The binder covers a mostly helical, glutamate-rich patch on a HEAT repeat protein from Bacteroidota, where acidic side chains lie among aromatic and aliphatic ones. It is a nanobody of 115 residues. All structures and binding effects described here come from computational prediction, not from experiment.

Target sequence: MSDFVYFWGDTMARKSKKIPEPLDLSVEARWIRETLGDYGRSTDFLSVVDEWAVLPERIKGLVDLAVSGDVHPFPQYASHLLLHVARKNPEGVAIHHDQLLDGVLSTENTSVKRNGLGALLCLPLQPYREGDLLDWLFKVLQNPASQPGLISYSVRKLADFVKVYPELKEEVIMALEWRADMTGDSGLMVLGRFLTKSGRK

Starting nanobody: QVQLVESGGGLVQAGGSLRLSCAASGFTDDAPLEAWYRQAPGKEREWVAAIYVDNGKIKYADSVKGRFTISRDNAKNTVYLQMNSLKPEDTAVYYCYVRDYNRYWGQGTQVTVSA

Modelled complex:
Amino acid sequence: MSDFVYFWGDTMARKSKKIPEPLDLSVEARWIRETLGDYGRSTDFLSVVDEWAVLPERIKGLVDLAVSGDVHPFPQYASHLLLHVARKNPEGVAIHHDQLLDGVLSTENTSVKRNGLGALLCLPLQPYREGDLLDWLFKVLQNPASQPGLISYSVRKLADFVKVYPELKEEVIMALEWRADMTGDSGLMVLGRFLTKSGRK
Amino acid sequence: QVQLVESGGGLVQAGGSLRLSCAASGFTDDAPLEAWYRQAPGKEREWVAAIYVDNGKIKYADSVKGRFTISRDNAKNTVYLQMNSLKPEDTAVYYCYVRDYNRYWGQGTQVTVSA
């Protein structure tokens, strides 16, 4: 029914009611959402990782929820768990690679970007949107507001790219030198880590 | 589709100069990185110089610092490599390189520096 549409003159009043969860969440994502709602941010949060990492429906639910348009804290919590699950079962997460990458590139949620990239680090490089990922990683390095965790994961992912495309090495060095000019000793430390990880010619 | 066309190579005596050009077409926006690489006979391709288009930052390989200058003409979407004080060891095929979100190479232009 379109009765709600009749009240165009009071948009704020219509938005005062609770907005339900996204209608397009998968069954797997809804299960995760409901379960995370019960747990909150307790130290038991990570206790499920060993169990969920071997269950394909839980991995699917974590990916679906992490890249969803859901309200805080559900995408953040799901992406955090997904990062740990990917460390334990990279093959189980890899089947969701394309969806995860799409979410990381499109989301405005900095926690989802960081945790999602951390999960992608556990996965082999794949051709799907490789150019878009590469471009974004350099933009992360060039943005002085990028958080240290995102920088760390970006540099590690770029080191993986350099192993396949050696010509990227000088561009990464150039970007990190520029960042060190902006950030001093912390930027020099990041550059040093990259040189160690990519020191093979 | 994206095309990179190098020109300006040739034979020159040591101490001489050449200017290489790379005309780029098919890009929707300026690529963030443009560079020159070279490959001498029997050696691996090596980086020579690079420019970030957005901020104009430039870097050179140590072997060419002070002798080579990379520059760009935004209106022509063309990158240049001015090579001065050329040495026989500069003899190589020079490649234009552009990184958008993909990596693109030109066909190469031969530079030969005679003693």
């Amino acid at each position: 029914m379109s009765d709600f549409v009749y009240f165009w003159g009071d948009t704020m009043a219509r938005k005062s009611k609770k907005i339900p969860e996204p209608l397009d969440l998968s069954v797997e994502a809804r299960w995760i959402r409901e379960t995370l709602g019960d747990y909150g941010r307790s130290t038991d949060f990570l206790s499920v990782v060993d169990e969920w990492a071997v269950l394909p429906e839980r991995i699917k639910g974590l990916v679906d929820l992490a890249v969803s348009g859901d309200v805080h804290p559900f995408p953040q919590y799901a992406s955090h768990l997904l990062l740990h699950v990917a460390r334990k079962n990279p093959e189980g997460v890899a089947i969701h690679h394309d969806q995860l990458l799409d979410g990381v590139l499109s989301t405005e949620n900095t926690s989802v970007k960081r945790n999602g990239l951390g999960a992608l680090l556990c996965l082999p490089l794949q051709p799907y949107r490789e150019g878009d990922l590469l471009d974004w990683l350099f933009k992360v390095l060039q943005n002085p507001a990028s958080q240290p965790g995102l920088i760390s994961y970006s540099v590690r992912k770029l080191a993986d790219f350099v192993k396949v495309y050696p010509e990227l090495k000088e561009e990464v060095i150039m970007a990190l030198e520029w960042r060190a000019d902006m950030t001093g000793d912390s930027g020099l430390m990041v550059l040093g880590r990259f040189l160690t990880k990519s020191g093979r010619k | 589709q994206v095309q990179l066309v190098e020109s300006g190579g040739g034979l020159v005596q040591a101490g001489g100069s050449l200017r290489l050009s790379c005309a780029a077409s098919g890009f929707t926006d300026d690529a963030p990185l443009e560079a020159w690489y070279r490959q001498a006979p029997g050696k691996e391709r090596e980086w020579v110089a690079a420019i970030y288009v957005d901020n104009g930052k430039i870097k050179y390989a140590d072997s060419v610092k002070g002798r080579f200058t990379i520059s760009r003409d935004n209106a022509k979407n063309t990158v240049y490599l001015q090579m001065n004080s050329l040495k026989p060891e500069d003899t190589a095929v020079y490649y234009c390189y552009v990184r958008d979100y993909n990596r693109y190479w030109g066909q190469g232009t031969q530079v030969t520096v005679s003693a």

Numbering runs sequentially along each chain and follows no antibody scheme. At the outset, the nanobody's CDR3 reaches target residues from Gly131 to Glu171, its CDR2 lies over Met174 and Trp178, and its framework meets Glu167 and Glu170. Every substitution is in the nanobody, and each candidate is compared with the baseline, the best design up to that point.

Y52Q/K57P is predicted to weaken binding greatly. In CDR2, Tyr52 rests against the target's Met174 and Ala175, whereas glutamine only grazes Gln142 and Met174. Proline keeps Lys57's packing on target Trp178 but cannot form its salt bridge to Asp181. Either change could be responsible, and neither is kept.

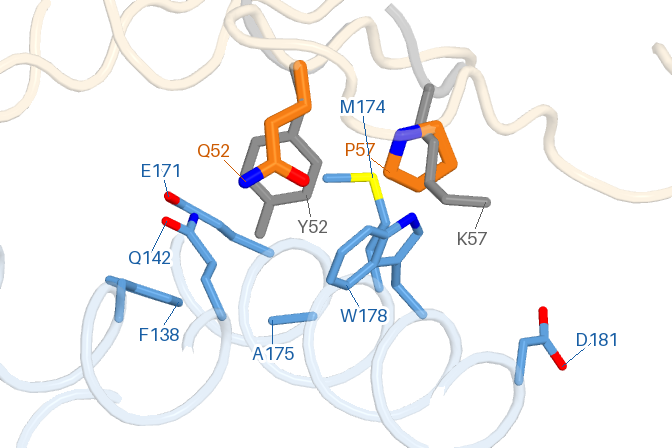
Y52Q/K57P near target Met174, Ala175, Trp178 and Asp181, with old side chains in gray, new ones in orange and target residues in blue. These views use one predicted model apiece and draw its polar contacts as dashes; a bond that most other predictions lack is treated as absent in the text.

K57N is a predicted loss. Asparagine is shorter than lysine and uncharged, so it makes no salt bridge to target Asp181 and hardly reaches Trp178. Length and charge probably both count here, and Lys57 stays.

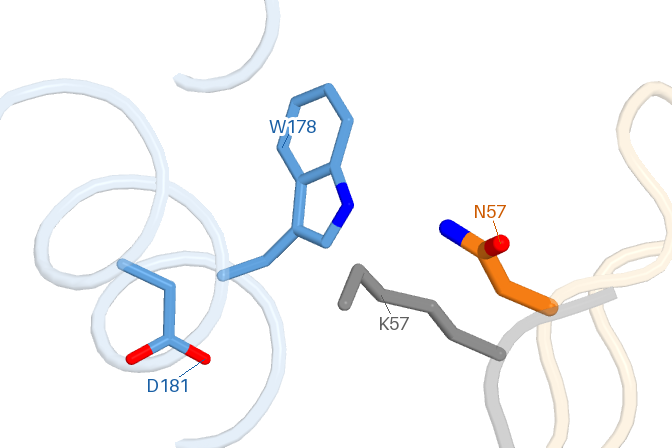
K57N beside target Trp178 and Asp181.

R103M is predicted to diminish binding sharply. Arg103, in CDR3, lies along the target's Tyr165 and Leu168 and pairs its charge with Glu167. Methionine offers a long, flexible chain without the charge. The complex cannot be modelled reliably, so methionine's contacts are unknown, and the baseline is unchanged.

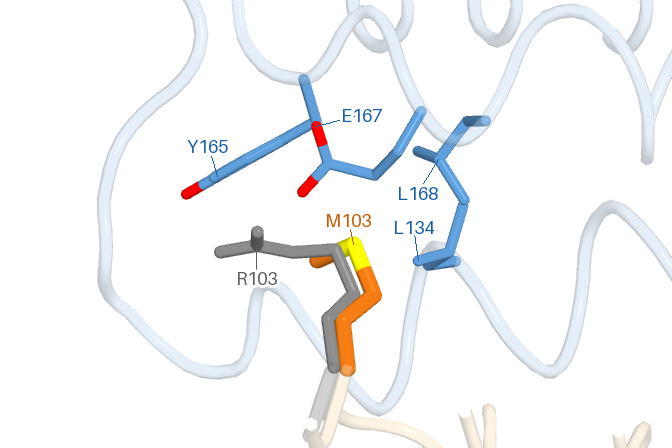
R103M with target Leu134, Tyr165, Glu167 and Leu168.

With R103Y, the nanobody is predicted to bind far worse. A ring might in principle suit the target's Tyr165 and Leu168, but it cannot replace arginine's ionic pairing with Glu167. No dependable binding position emerges, and the substitution is dropped.

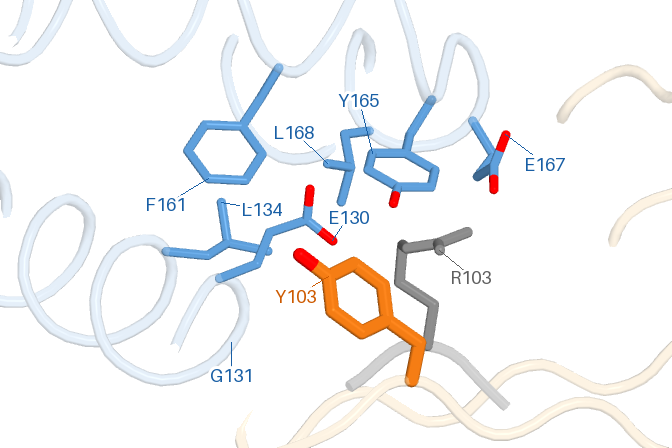
R103Y among target residues including Tyr165, Glu167 and Leu168.

R103T brings a large predicted loss, again with the nanobody's placement uncertain. Threonine is polar but short and neutral. Since three quite different side chains fare alike, the likeliest cause is what they all lack, a positive charge for target Glu167. Arg103 remains.

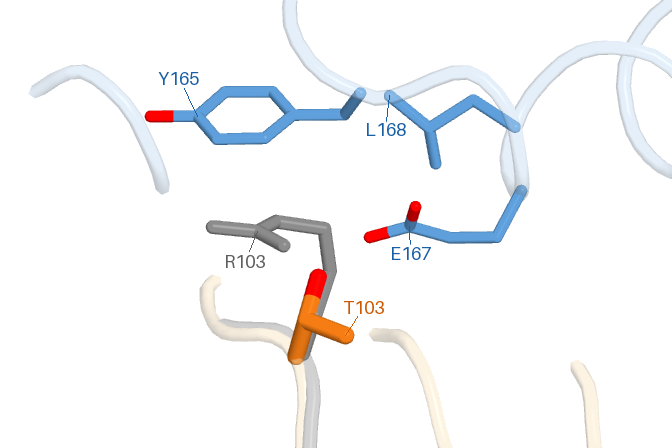
R103T laid onto the earlier design's pose, near target Tyr165, Glu167 and Leu168.

L33D/Y101K is predicted to be very harmful. Leu33 in CDR1 sits against target Glu171, and Tyr101 in CDR3 against Gly131 and Asp135. The new contacts cannot be trusted, though an aspartate beside Glu171 would plausibly be repelled. This candidate alone cannot separate the two effects, and it is set aside.

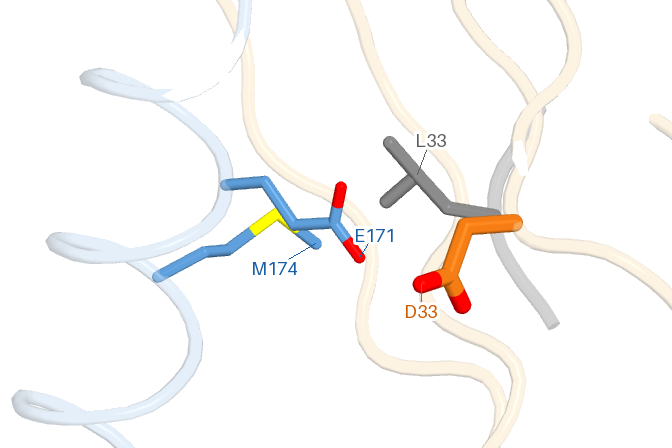
L33D laid onto the earlier design's pose, near target Glu171 and Met174.

For Y97I/R103S, binding is predicted to weaken severely, with no reliable arrangement of the complex. Both original CDR3 residues engage target Glu167, Tyr97 by packing and Arg103 through its charge. Replacing arginine has been costly enough elsewhere to explain this result, so little can be concluded about Ile97. Neither is retained.

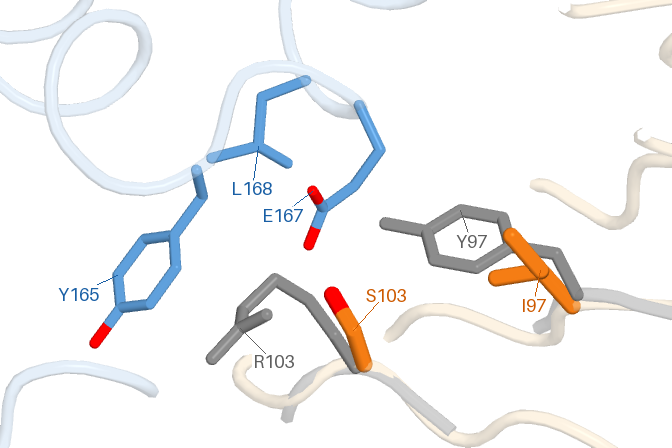
Y97I/R103S laid onto the earlier design's pose, with target Tyr165, Glu167 and Leu168.

Y101K is predicted to strengthen binding. Lysine preserves the tyrosine's contacts with target Gly131 and Asp135, and also reaches Asp132 to form a salt bridge. A flexible, positively charged side chain appears to suit this acidic stretch better than a neutral ring. The result also points to Asp33 as the liability in L33D/Y101K. Lys101 enters the baseline.

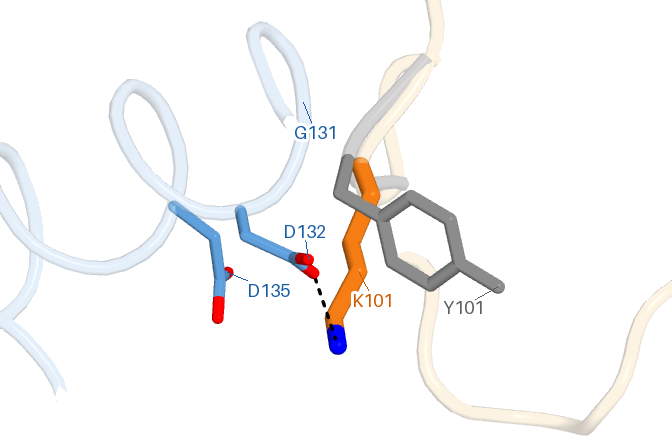
Y101K against target Gly131, Asp132 and Asp135.

I58V/R103I is predicted to bind worse. Position 58, in CDR2, only brushes target Met174 with either side chain. Ile103 packs against the target's Tyr165, Glu167 and Leu168, but lacks the salt bridge to Glu167 and the hydrogen bond to Tyr165 that arginine makes in this baseline. Those missing polar interactions are the more likely cause, although the substitutions are not tested apart. The baseline stands.

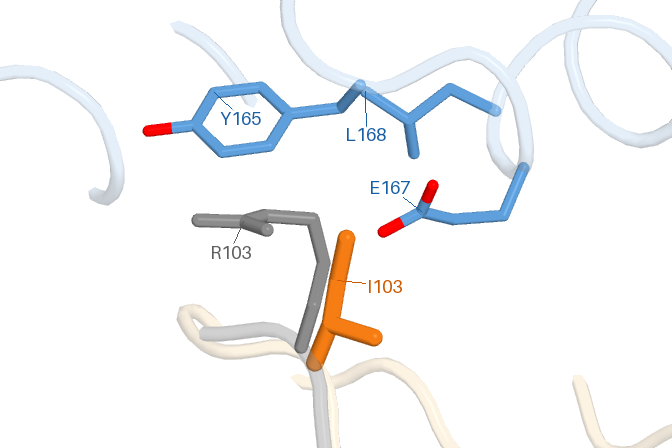
R103I with target Tyr165, Glu167 and Leu168.

P32Q/I58T is a predicted gain. In CDR1, Pro32 has no consistent contact with the target, while glutamine lightly touches Asp135 and Lys139. Thr58 stays as marginal to target Met174 as isoleucine was. The clearer changes are elsewhere in CDR2, where Ala50 gains packing on target Met174 and Tyr52 a hydrogen bond to the backbone of Ala175. The loops may be settling differently, but neither substitution can be credited individually. Both are carried forward.

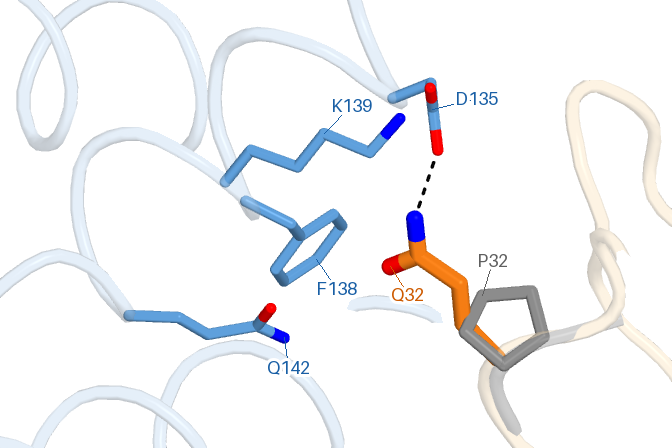
P32Q near target Asp135, Phe138, Lys139 and Gln142.

Q32Y is predicted to diminish binding. Tyrosine trades glutamine's faint contacts with target Asp135 and Lys139 for packing and a hydrogen bond with Gln142. That looks like a better interaction, so the contacts do not explain the outcome. Gln32 is kept.

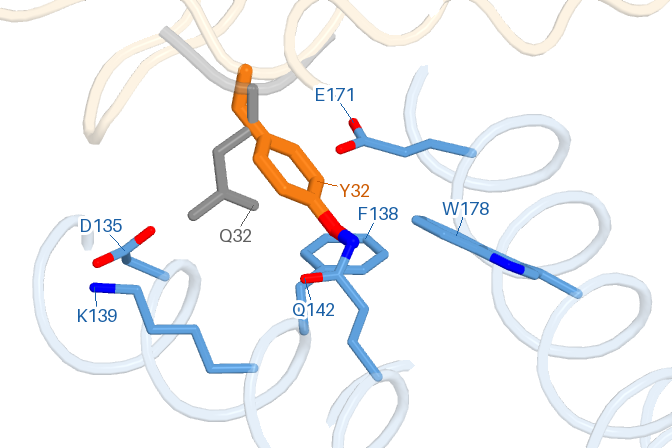
Q32Y with target Asp135, Lys139 and Gln142.

A steep loss is predicted for R99P. Arg99, in CDR3, lies against the target's Phe138 and Glu171 and forms a salt bridge with the latter. Proline has neither the reach nor the charge, and it may also distort the loop's backbone. The nanobody can no longer be placed with confidence, and arginine stays.

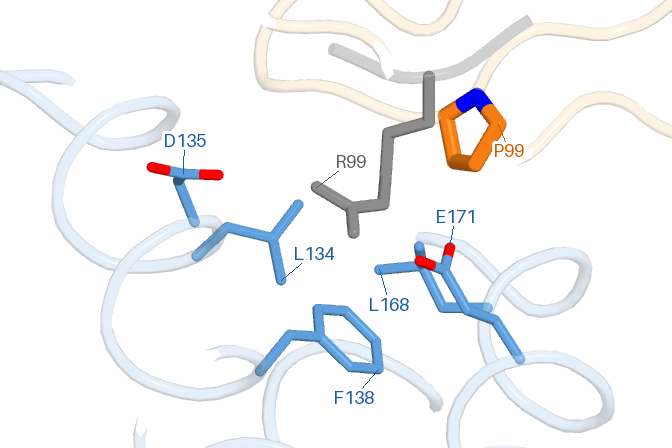
R99P laid onto the earlier design's pose, near target Phe138 and Glu171.

L33R/R103I is predicted to weaken binding markedly. Arg33 keeps leucine's packing on target Glu171 and adds a salt bridge, and the nanobody's Tyr97 gains a hydrogen bond to the same glutamate. However, Ile103 retains only the packing on Tyr165 and Leu168, giving up the bridge to Glu167. The nanobody also loses Tyr52's hydrogen bond to Ala175 and Lys101's packing on Asp132. A new salt bridge apparently does not make up for these losses, and Arg33 may itself contribute to them. The pair is discarded.

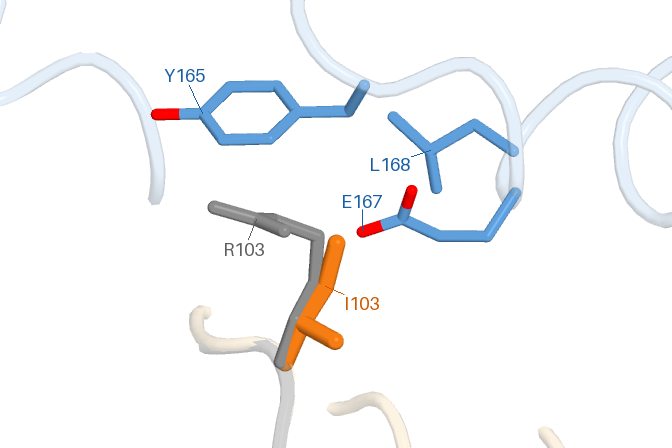
R103I beside target Tyr165, Glu167 and Leu168.

N55D is predicted to be harmful. Asn55, in CDR2, just skims target Trp178, and aspartate holds no stable contact at all. Here too, Tyr52 loses its hydrogen bond to target Ala175 and Lys101 its packing on Asp132. Extra negative charge near an acidic surface may be the cause, though the direct contacts offer little evidence. The baseline keeps Asn55.

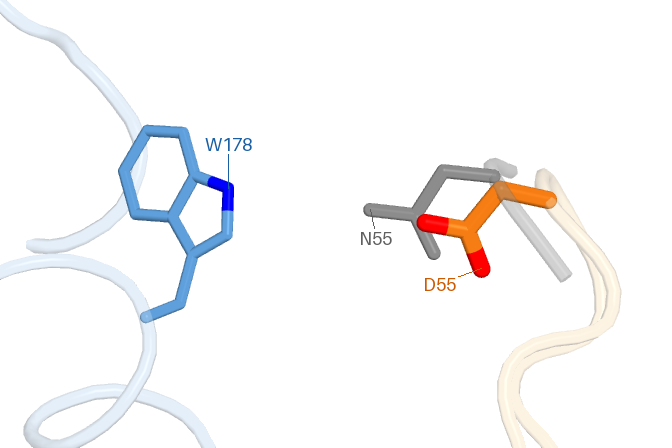
N55D near target Trp178.

L33Y/Y52V is predicted to boost binding. Tyr33 packs on target Glu171 as leucine does, with a broader side chain. Val52 still rests on Met174, a natural hydrophobic partner, but gives up tyrosine's hydrogen bond to the Ala175 backbone, and Lys101 loses its packing on Asp132. These contacts do not account for the gain, which cannot be assigned to either substitution. They do suggest that the two lost interactions are dispensable, and so are weak explanations for earlier losses. Both substitutions join the baseline.

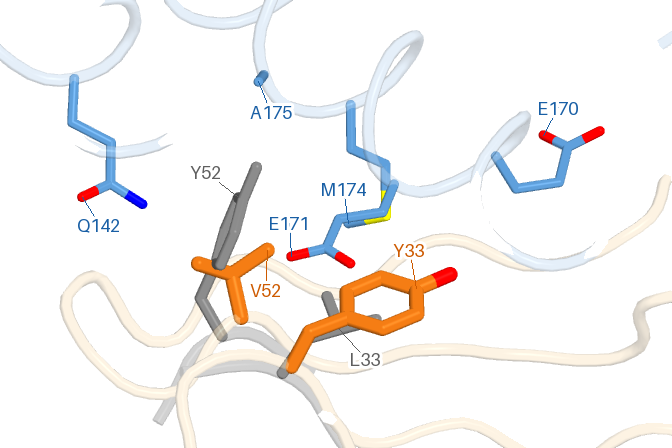
L33Y/Y52V with target Glu171, Met174 and Ala175.

D54E is predicted to be harmless, with no clear benefit. Aspartate and glutamate carry the same charge, and at this CDR2 position both make only glancing contact with target Gln142. The extra length finds no new partner, and Asp54 stays.

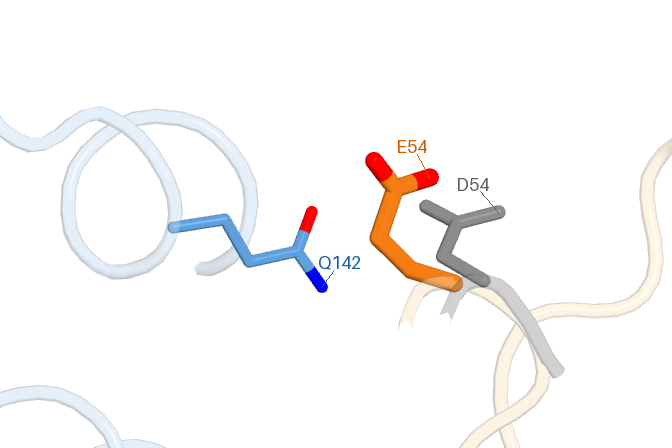
D54E near target Gln142.

N55G/R99F is predicted to bind much worse. Glycine loses Asn55's slight contact with target Trp178. Phe99 still meets the target's Phe138, but gives up arginine's packing on Leu134 and Glu171 along with the salt bridge to Glu171. That is the more probable cause and agrees with R99P, though added flexibility from glycine cannot be excluded. Neither is adopted.

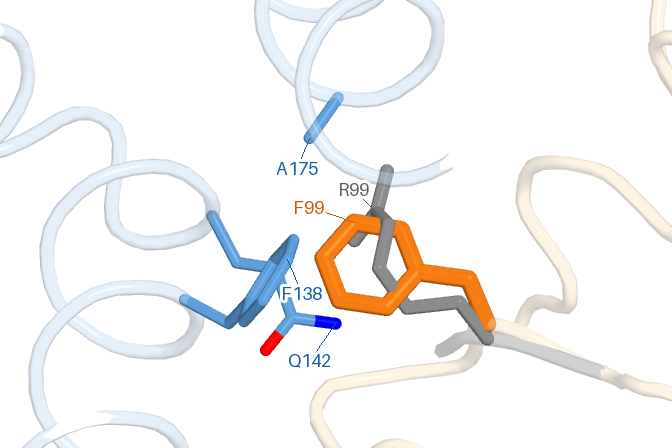
R99F with the old binder laid onto the new pose, near target Phe138, Gln142 and Ala175.

The best design overall carries P32Q/L33Y/Y52V/I58T/Y101K. It is predicted to bind far better than the starting nanobody, and its interface is modelled with confidence.

Final nanobody: QVQLVESGGGLVQAGGSLRLSCAASGFTDDAQYEAWYRQAPGKEREWVAAIVVDNGKTKYADSVKGRFTISRDNAKNTVYLQMNSLKPEDTAVYYCYVRDKNRYWGQGTQVTVSA

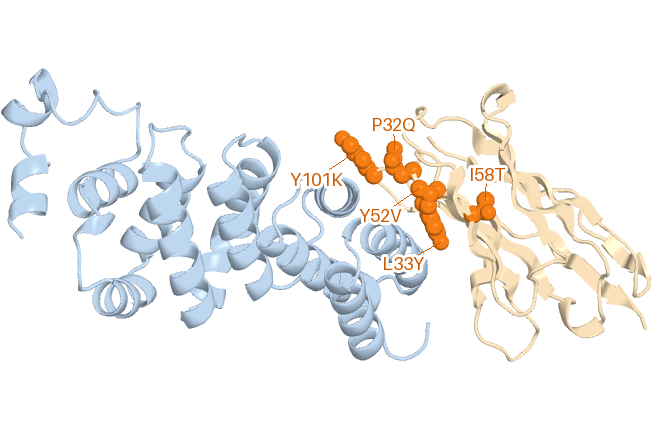
The whole final complex, with the target in pale blue, the binder in pale orange and side chains that differ from the start as orange spheres.

For this target, the predictions favor long, positively charged CDR3 side chains that lie along the surface and end at a carboxylate. The nanobody's Arg103 pairs with target Glu167 while contacting Tyr165 and Leu168, Arg99 pairs with Glu171 while covering Leu134 and Phe138, and Lys101 pairs with Asp132. In CDR2, lysine is favored over asparagine at position 57, although it is not among the final design's main contacts.

Around these charges, the models favor hydrophobic or aromatic packing, with the nanobody's Tyr33 on target Glu171 and Val52 on Met174, a combination tested only as a pair. Gln32 and Thr58 are likewise favored together, despite touching the target only lightly. The nanobody's Tyr37, Tyr97 and Trp105 gather around target Glu167, Trp47 covers Glu170, and Lys59 lies on Met174 and bridges to Glu177. None of these is varied alone, so keeping them is a cautious default.

The predictions argue most strongly against neutral replacements for Arg99 or Arg103, and also against aspartate at nanobody positions 33 and 55 and tyrosine at 32. An added hydrogen bond or salt bridge does not guarantee a predicted gain, particularly if the pairing with the target's Glu167 or Glu171 is given up.